Minibinder variants against a bacterial RNHCP domain-containing protein

Target, the RNHCP domain-containing protein: MLDDMDLESCVICDGPLDGVHQTSCQMCGGKFHQPWTKDSDIPQCGRISSHEEALAIVYVCNDCFEGRRP

Starting binder: SLELEILKAKLKFSKANLRQDLGKLRLFFEKGEIEAVELMDSLINIQIGRIHRAVAKFEKETDPEFQRLLKEISELIAEHEDIMREVKRANN

The two are predicted to dock like this:
């Protein structure tokens, strides 16, 4: 059985992750909701950032962004 | 030099991140998530631009690790271009 009913949960809201509208936090490693579109019912549980200094697209969950313990 | 070592560390991180984002791009295309494909494409292009600007200052650098990182990143950039060609073909 490879199909689990609730494989992973968002580190911010504890809601289910669907394998698509999610990404991993660069600070804590936790997965969080990222809808990738503006018209999604999926909450935005983190930030996307790109800085000249980072040389990367940086994904940070709301708890790490706010300095909260994840 | 210190500047080169800092850049190499950033490029290692950037390479791993780009590989993951290309995986996301392929997944979005496979799932028919067209708006997500467009957003991820724009983010990857921003990242590529920043990489190109950062390495431009080291145009004549011969450090083997630096050259290997540039080659590996160039391969990922080519993969990005290939994916977007498939996306554009599918949108005909």
């Amino acid at each position: 059985m490879l199909d689990d009913m609730d494989l992973e949960s968002c580190v911010i809201c504890d809601g289910p992750l669907d394998g698509v509208h999610q990404t991993s936090c660069q600070m804590c490693g936790g997965k969080f909701h990222q809808p990738w579109t503006k018209d999604s019912d999926i909450p935005q549980c983190g930030r996307i950032s790109s800085h000249e200094e980072a040389l990367a697209i940086v994904y940070v969950c709301n708890d790490c962004f706010e300095g909260r313990r994840p | 030099s210190l500047e080169l070592e800092i850049l190499k560390a950033k490029l290692k991180f950037s390479k791993a991140n780009l590989r993951q984002d290309l995986g996301k791009l392929r997944l979005f295309f496979e799932k028919g998530e067209i708006e997500a494909v467009e957003l991820m494409d724009s983010l990857i292009n921003i990242q590529i631009g920043r990489i190109h600007r950062a390495v431009a200052k080291f145009e004549k650098e011969t450090d083997p690790e630096f050259q290997r990182l540039l080659k590996e990143i160039s391969e990922l950039i080519a993969e990005h271009e290939d994916i977007m060609r498939e996306v554009k073909r599918a949108n005909n």

All structures and outcomes here are computed rather than measured, and real binding may differ.

1. The first candidate is M40R. Its predicted outcome is a large loss of affinity, so the starting binder remains the parent, the best design so far. M40, on binder helix 2, rests against the target's W36. With arginine there, the model cannot place the binder with confidence. A plausible reading is that the surface around this tryptophan accommodates a nonpolar side chain much better than a charge.

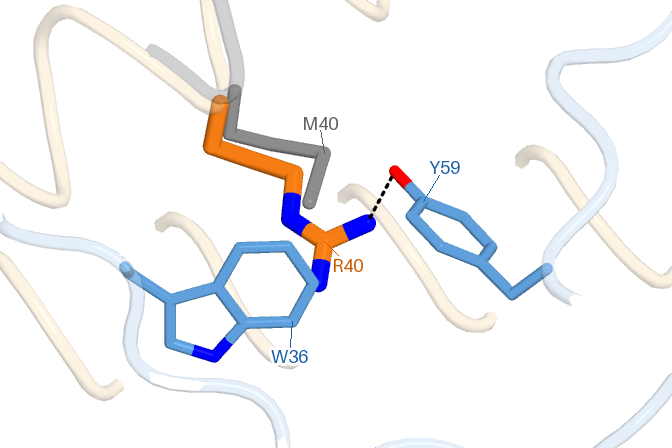
M40R beside target W36 and Y59, with the old side chain in gray, the new one in orange and target residues in blue. In every panel, a dashed line is a polar contact in that particular model; a bond that most other predictions lack is treated as absent in the text.

2. Introducing E33R decreases predicted affinity, and the parent is kept. E33, in a binder loop, only grazes target V20 and H21. Arginine forms a hydrogen bond to H21, and binder N17 gains one to target Q26. These added bonds do not explain the loss.

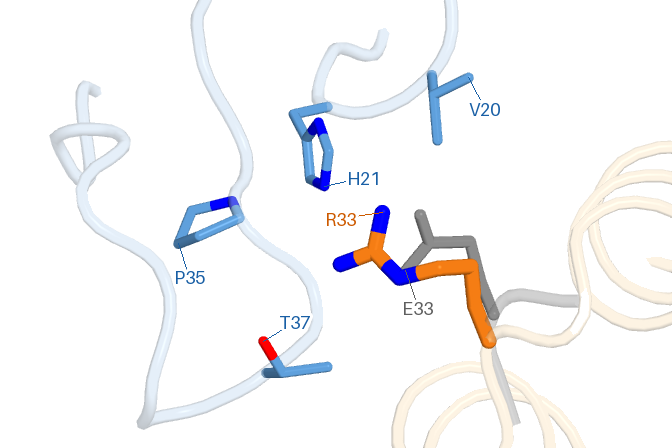
E33R with target V20, H21, P35 and T37.

3. Here is what A54G does: it keeps modelled affinity about the same, and it is not carried forward. The binder's A54, on helix 2, lies against target L55, which glycine hardly reaches. Binder Q47 also loses its hydrogen bond to the L55 backbone. New packing may compensate, as binder I46 meets target I57 and binder R50 meets L55.

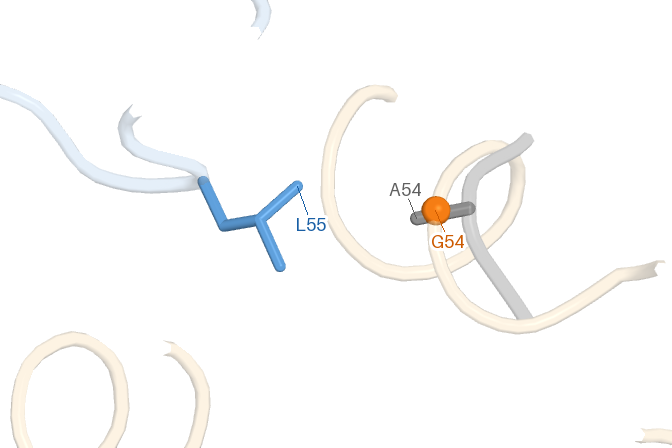
A54G next to target L55.

4. As a variant of the parent, K24T is predicted to bind more weakly and is dropped. K24, on binder helix 1, hydrogen-bonds to target T23 and lies against target W36. Threonine keeps no consistent contact, probably because it is too short to reach either partner.

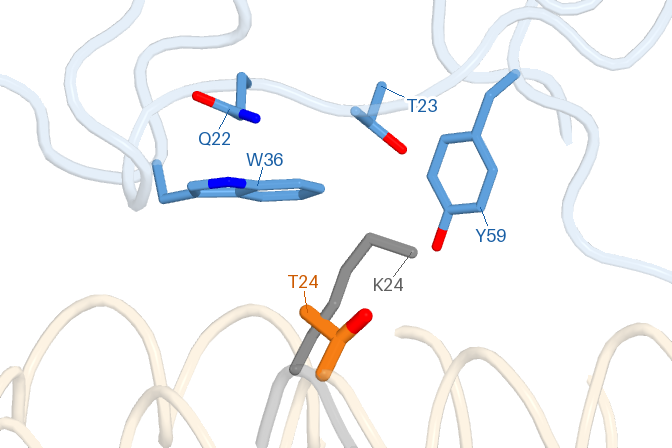
K24T with target Q22, T23, W36 and Y59.

5. The binder bearing K10Y falls far below the parent in the predictions and is set aside. K10, on helix 1, forms a salt bridge with target E53, hydrogen-bonds to its backbone and touches target L55. Tyrosine yields no reliable model of the complex, so we can only infer that a neutral ring is a poor substitute for a flexible amine here.

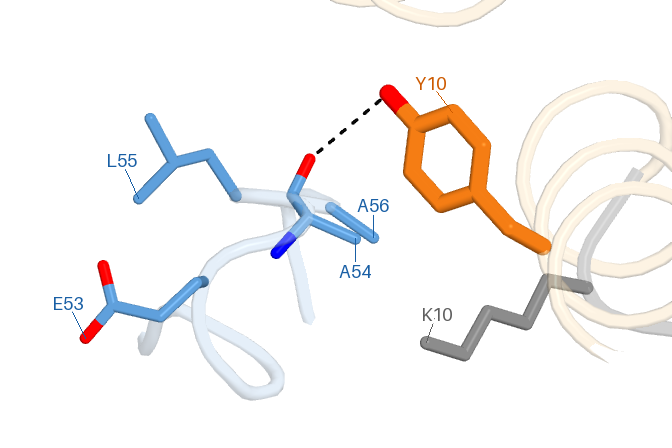
K10Y beside target E53, A54, L55 and A56.

6. It would seem that L43D leaves predicted affinity lower, so the parent stands. L43, on binder helix 2, sits against two target strand residues, I48 and I57. Aspartate retains only I57, and extra packing by binder N17 and Q47 does not rescue the candidate. A short, charged side chain is probably ill suited to this hydrophobic patch.

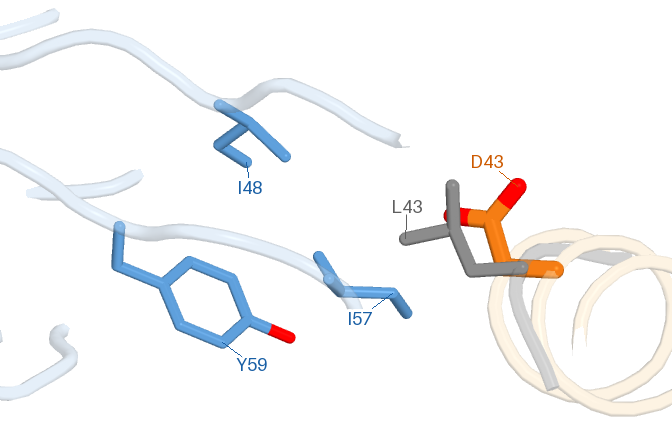
L43D with target I48, I57 and Y59.

7. For the candidate L43Y, the predicted outcome is essentially no change in affinity, and leucine stays. Tyrosine touches both target I48 and I57, as leucine does, while binder R50 adds contact with target L55. Taken with aspartate, this suggests that the position needs enough nonpolar surface to span both isoleucines but tolerates different shapes.

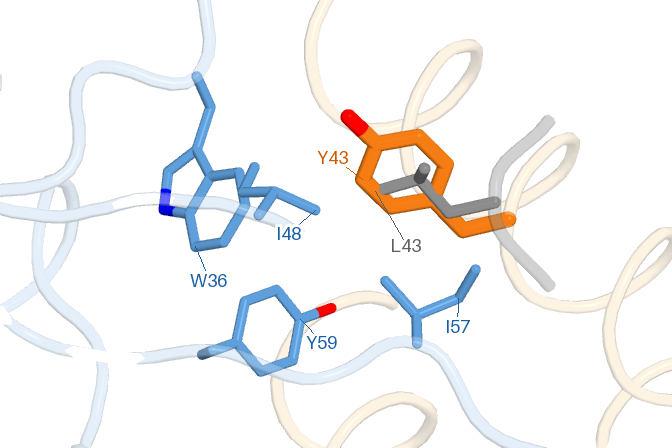
L43Y with target W36, I48, I57 and Y59.

8. Introducing R50I increases predicted affinity, and this candidate becomes the parent. R50, on binder helix 2, hydrogen-bonds to target S50, lies along H51 and E52, and forms a salt bridge with E52. Isoleucine gives up the polar bonds and nestles against target E52 and L55. Binder K10, L11 and F13 also gain packing against target E53, L55 and A54, respectively. Nonpolar contact here may be worth more than polar bonds that compete with water.

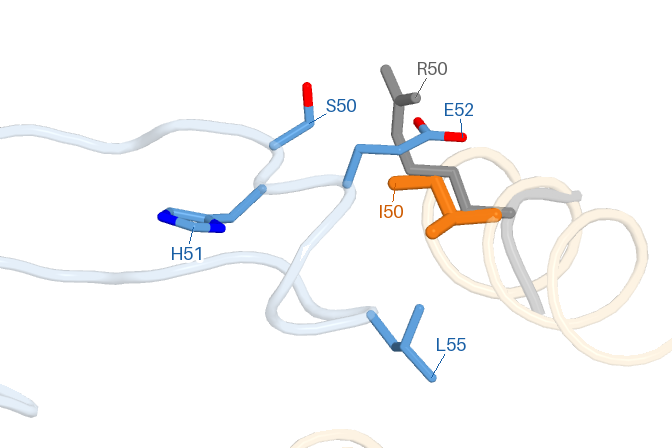
R50I beside target S50, H51, E52 and L55.

9. Here is what K10F does to the new parent: it lowers computed affinity, so lysine is retained. In this parent, K10 touches target E53 and L55 and hydrogen-bonds to the E53 backbone. Phenylalanine keeps the packing and adds target A54, but cannot make that bond. Binder Q47 also loses its bond to the target's L55 backbone. Both aromatic replacements fare worse than lysine, which points to the value of its charged, hydrogen-bonding tip.

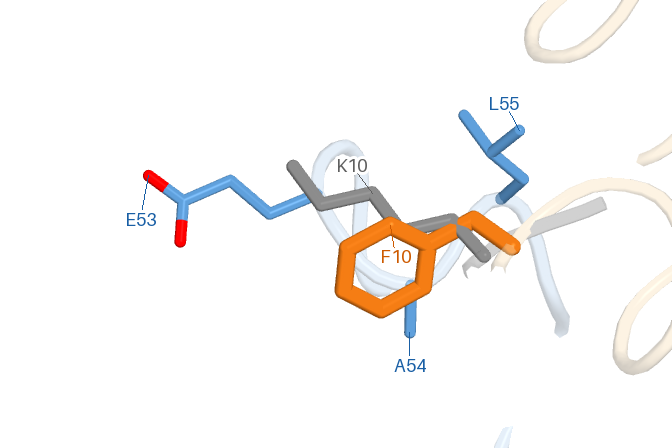
K10F with target E53, A54 and L55.

10. As a variant of the parent, L39F+I50M is predicted to be a stronger binder, and both mutations are carried forward. On helix 2, F39 keeps leucine's contact with target W36 and also reaches I48. M50 keeps isoleucine's contacts with target E52 and L55 and adds S50 and A56, although binder L11 loses touch with L55. Both new side chains reach more of the target, so this comparison alone cannot divide the credit.

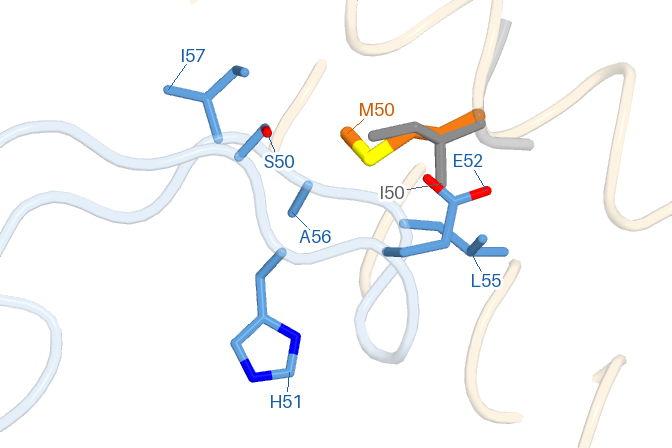
I50M among target S50, H51, E52, L55, A56 and I57.

11. The binder bearing F39L performs like the parent in the predictions, and F39 stays. Restoring leucine preserves contact with target W36 but loses I48, while binder M50 loses target S50. Because this reversal costs little, methionine at position 50 probably supplies most of the preceding gain.

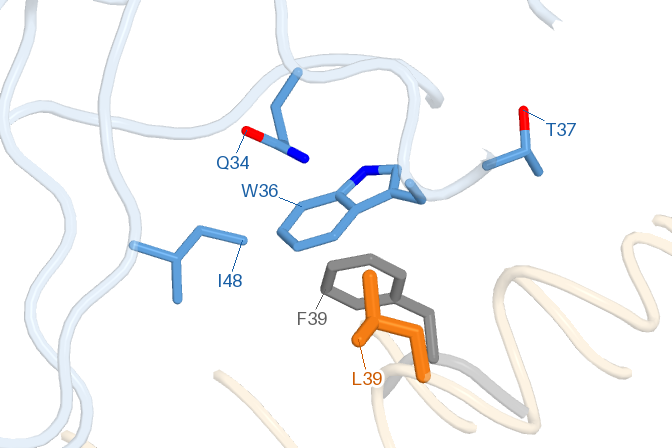
F39L with target Q34, W36, T37 and I48.

12. S14E appears to leave modelled affinity lower and is not kept. S14, on binder helix 1, touches target L55 and hydrogen-bonds to its backbone. Glutamate keeps the contact without the bond. Despite some gains elsewhere, binder F13 and N17 lose packing against target A56, as does binder D21 against target Y59. The larger, charged side chain may disturb how helix 1 sits along the target strand.

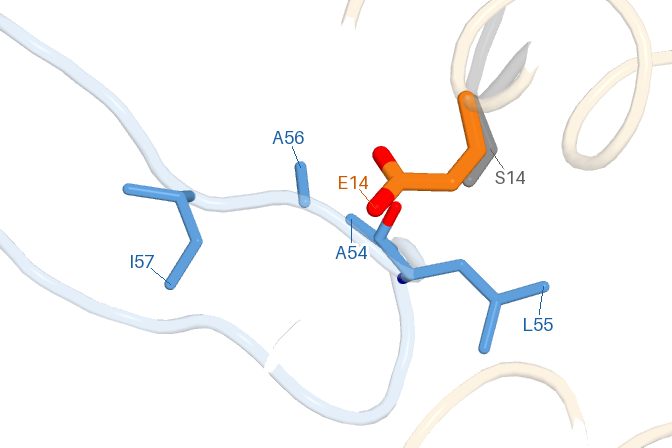
S14E beside target A54, L55, A56 and I57.

13. For the candidate F39W, the predicted outcome is about the same affinity, so the parent is unchanged. Tryptophan keeps phenylalanine's contact with target W36 but loses I48. Binder L43 now touches W36, while binder K24 trades its W36 contact for a hydrogen bond to target T23. Leucine, phenylalanine and tryptophan all seem adequate at position 39.

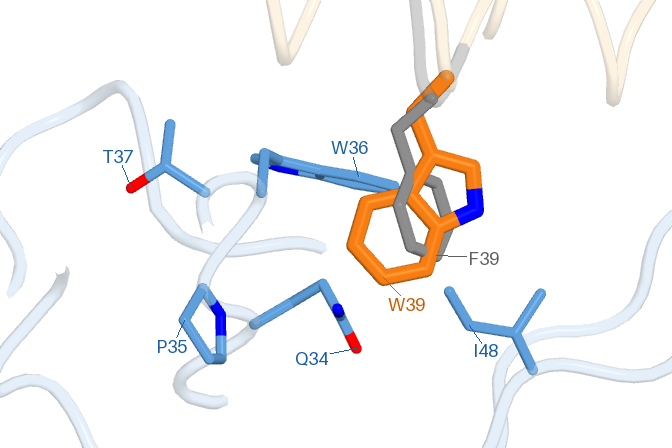
F39W with target Q34, P35, W36, T37 and I48.

14. Introducing E33D+F39A decreases predicted affinity, and neither mutation is kept. In the binder loop, E33 touches target V20, whereas aspartate hydrogen-bonds to target H21. Alanine at 39 still meets target W36 but no longer I48. Alanine may cover too little of W36, or the loop mutation may be costly, as E33R is. The pair cannot separate these explanations.

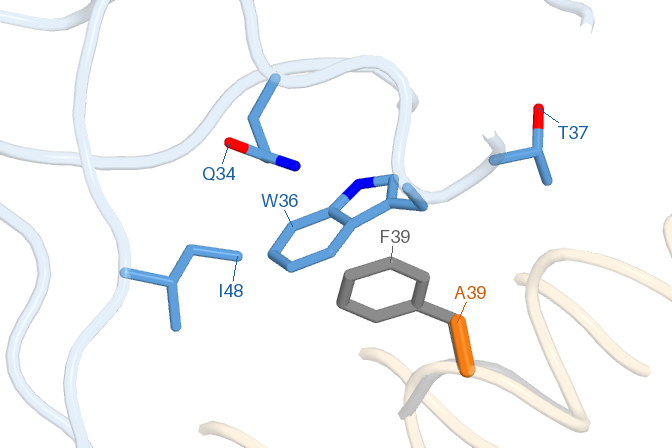
F39A with target Q34, W36, T37 and I48.

15. Here is what D21N does: it raises predicted affinity and gives a new parent. D21, on binder helix 1, both hydrogen-bonds to target Y59 and lies against it, while asparagine keeps only the bond. Binder Q47 gains contact with target I57 as binder I46 loses it, and binder M50 reaches target H51. A neutral amide may be easier to bury than a carboxylate, particularly against an acidic target.

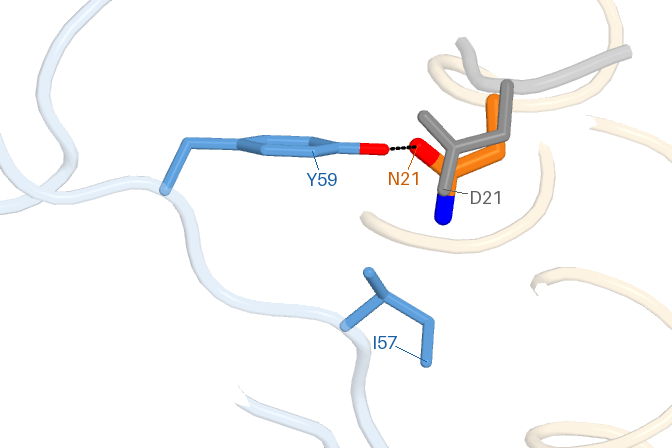
D21N beside target I57 and Y59.

16. As a variant of the parent, N21Y+F28W is predicted to bind far more weakly, and the parent is retained. Tyrosine touches target Y59 but replaces asparagine's hydrogen bond to it with one to the target's I57 backbone. W28, also on helix 1, meets target V20 and W36 as phenylalanine does. Among other shifts, binder Q47 moves its hydrogen bond from the backbone of target L55 to that of I57. The added bulk may alter how the helices sit, but neither mutation can be blamed alone.

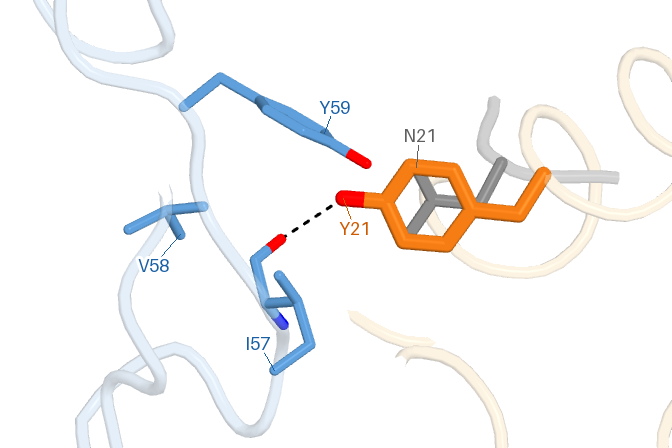
N21Y with target I57, V58 and Y59.

The best design overall is candidate 15, which carries D21N+L39F+R50M and is predicted to bind far better than the starting binder.

Final sequence: SLELEILKAKLKFSKANLRQNLGKLRLFFEKGEIEAVEFMDSLINIQIGMIHRAVAKFEKETDPEFQRLLKEISELIAEHEDIMREVKRANN

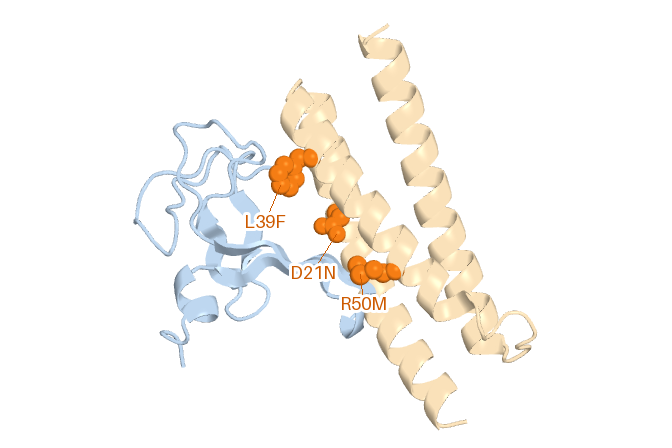
The whole final complex, with the target in pale blue, the binder in pale orange and the side chains changed by D21N+L39F+R50M as orange spheres.

What does this target want from a binder? The predictions favor nonpolar cover over target W36, I48, L55 and I57, together with hydrogen bonds from binder S14, N17 and Q47 to the backbone of the target's L55–I57 strand. On binder helix 1, they favor lysine at 10 for target E53, a small serine at 14, neutral asparagine at 21 for target Y59, and a long lysine at 24 to reach target T23 and W36.

On binder helix 2, they favor methionine at 40 and 50, with leucine or an aromatic residue at 39 and leucine or tyrosine at 43. They disfavor arginine at 33 or 40, aspartate at 43, aromatic rings at 10, glutamate at 14 and threonine at 24. Enlarging 21 and 28 together, or shortening 33 and 39 together, is also predicted to weaken binding.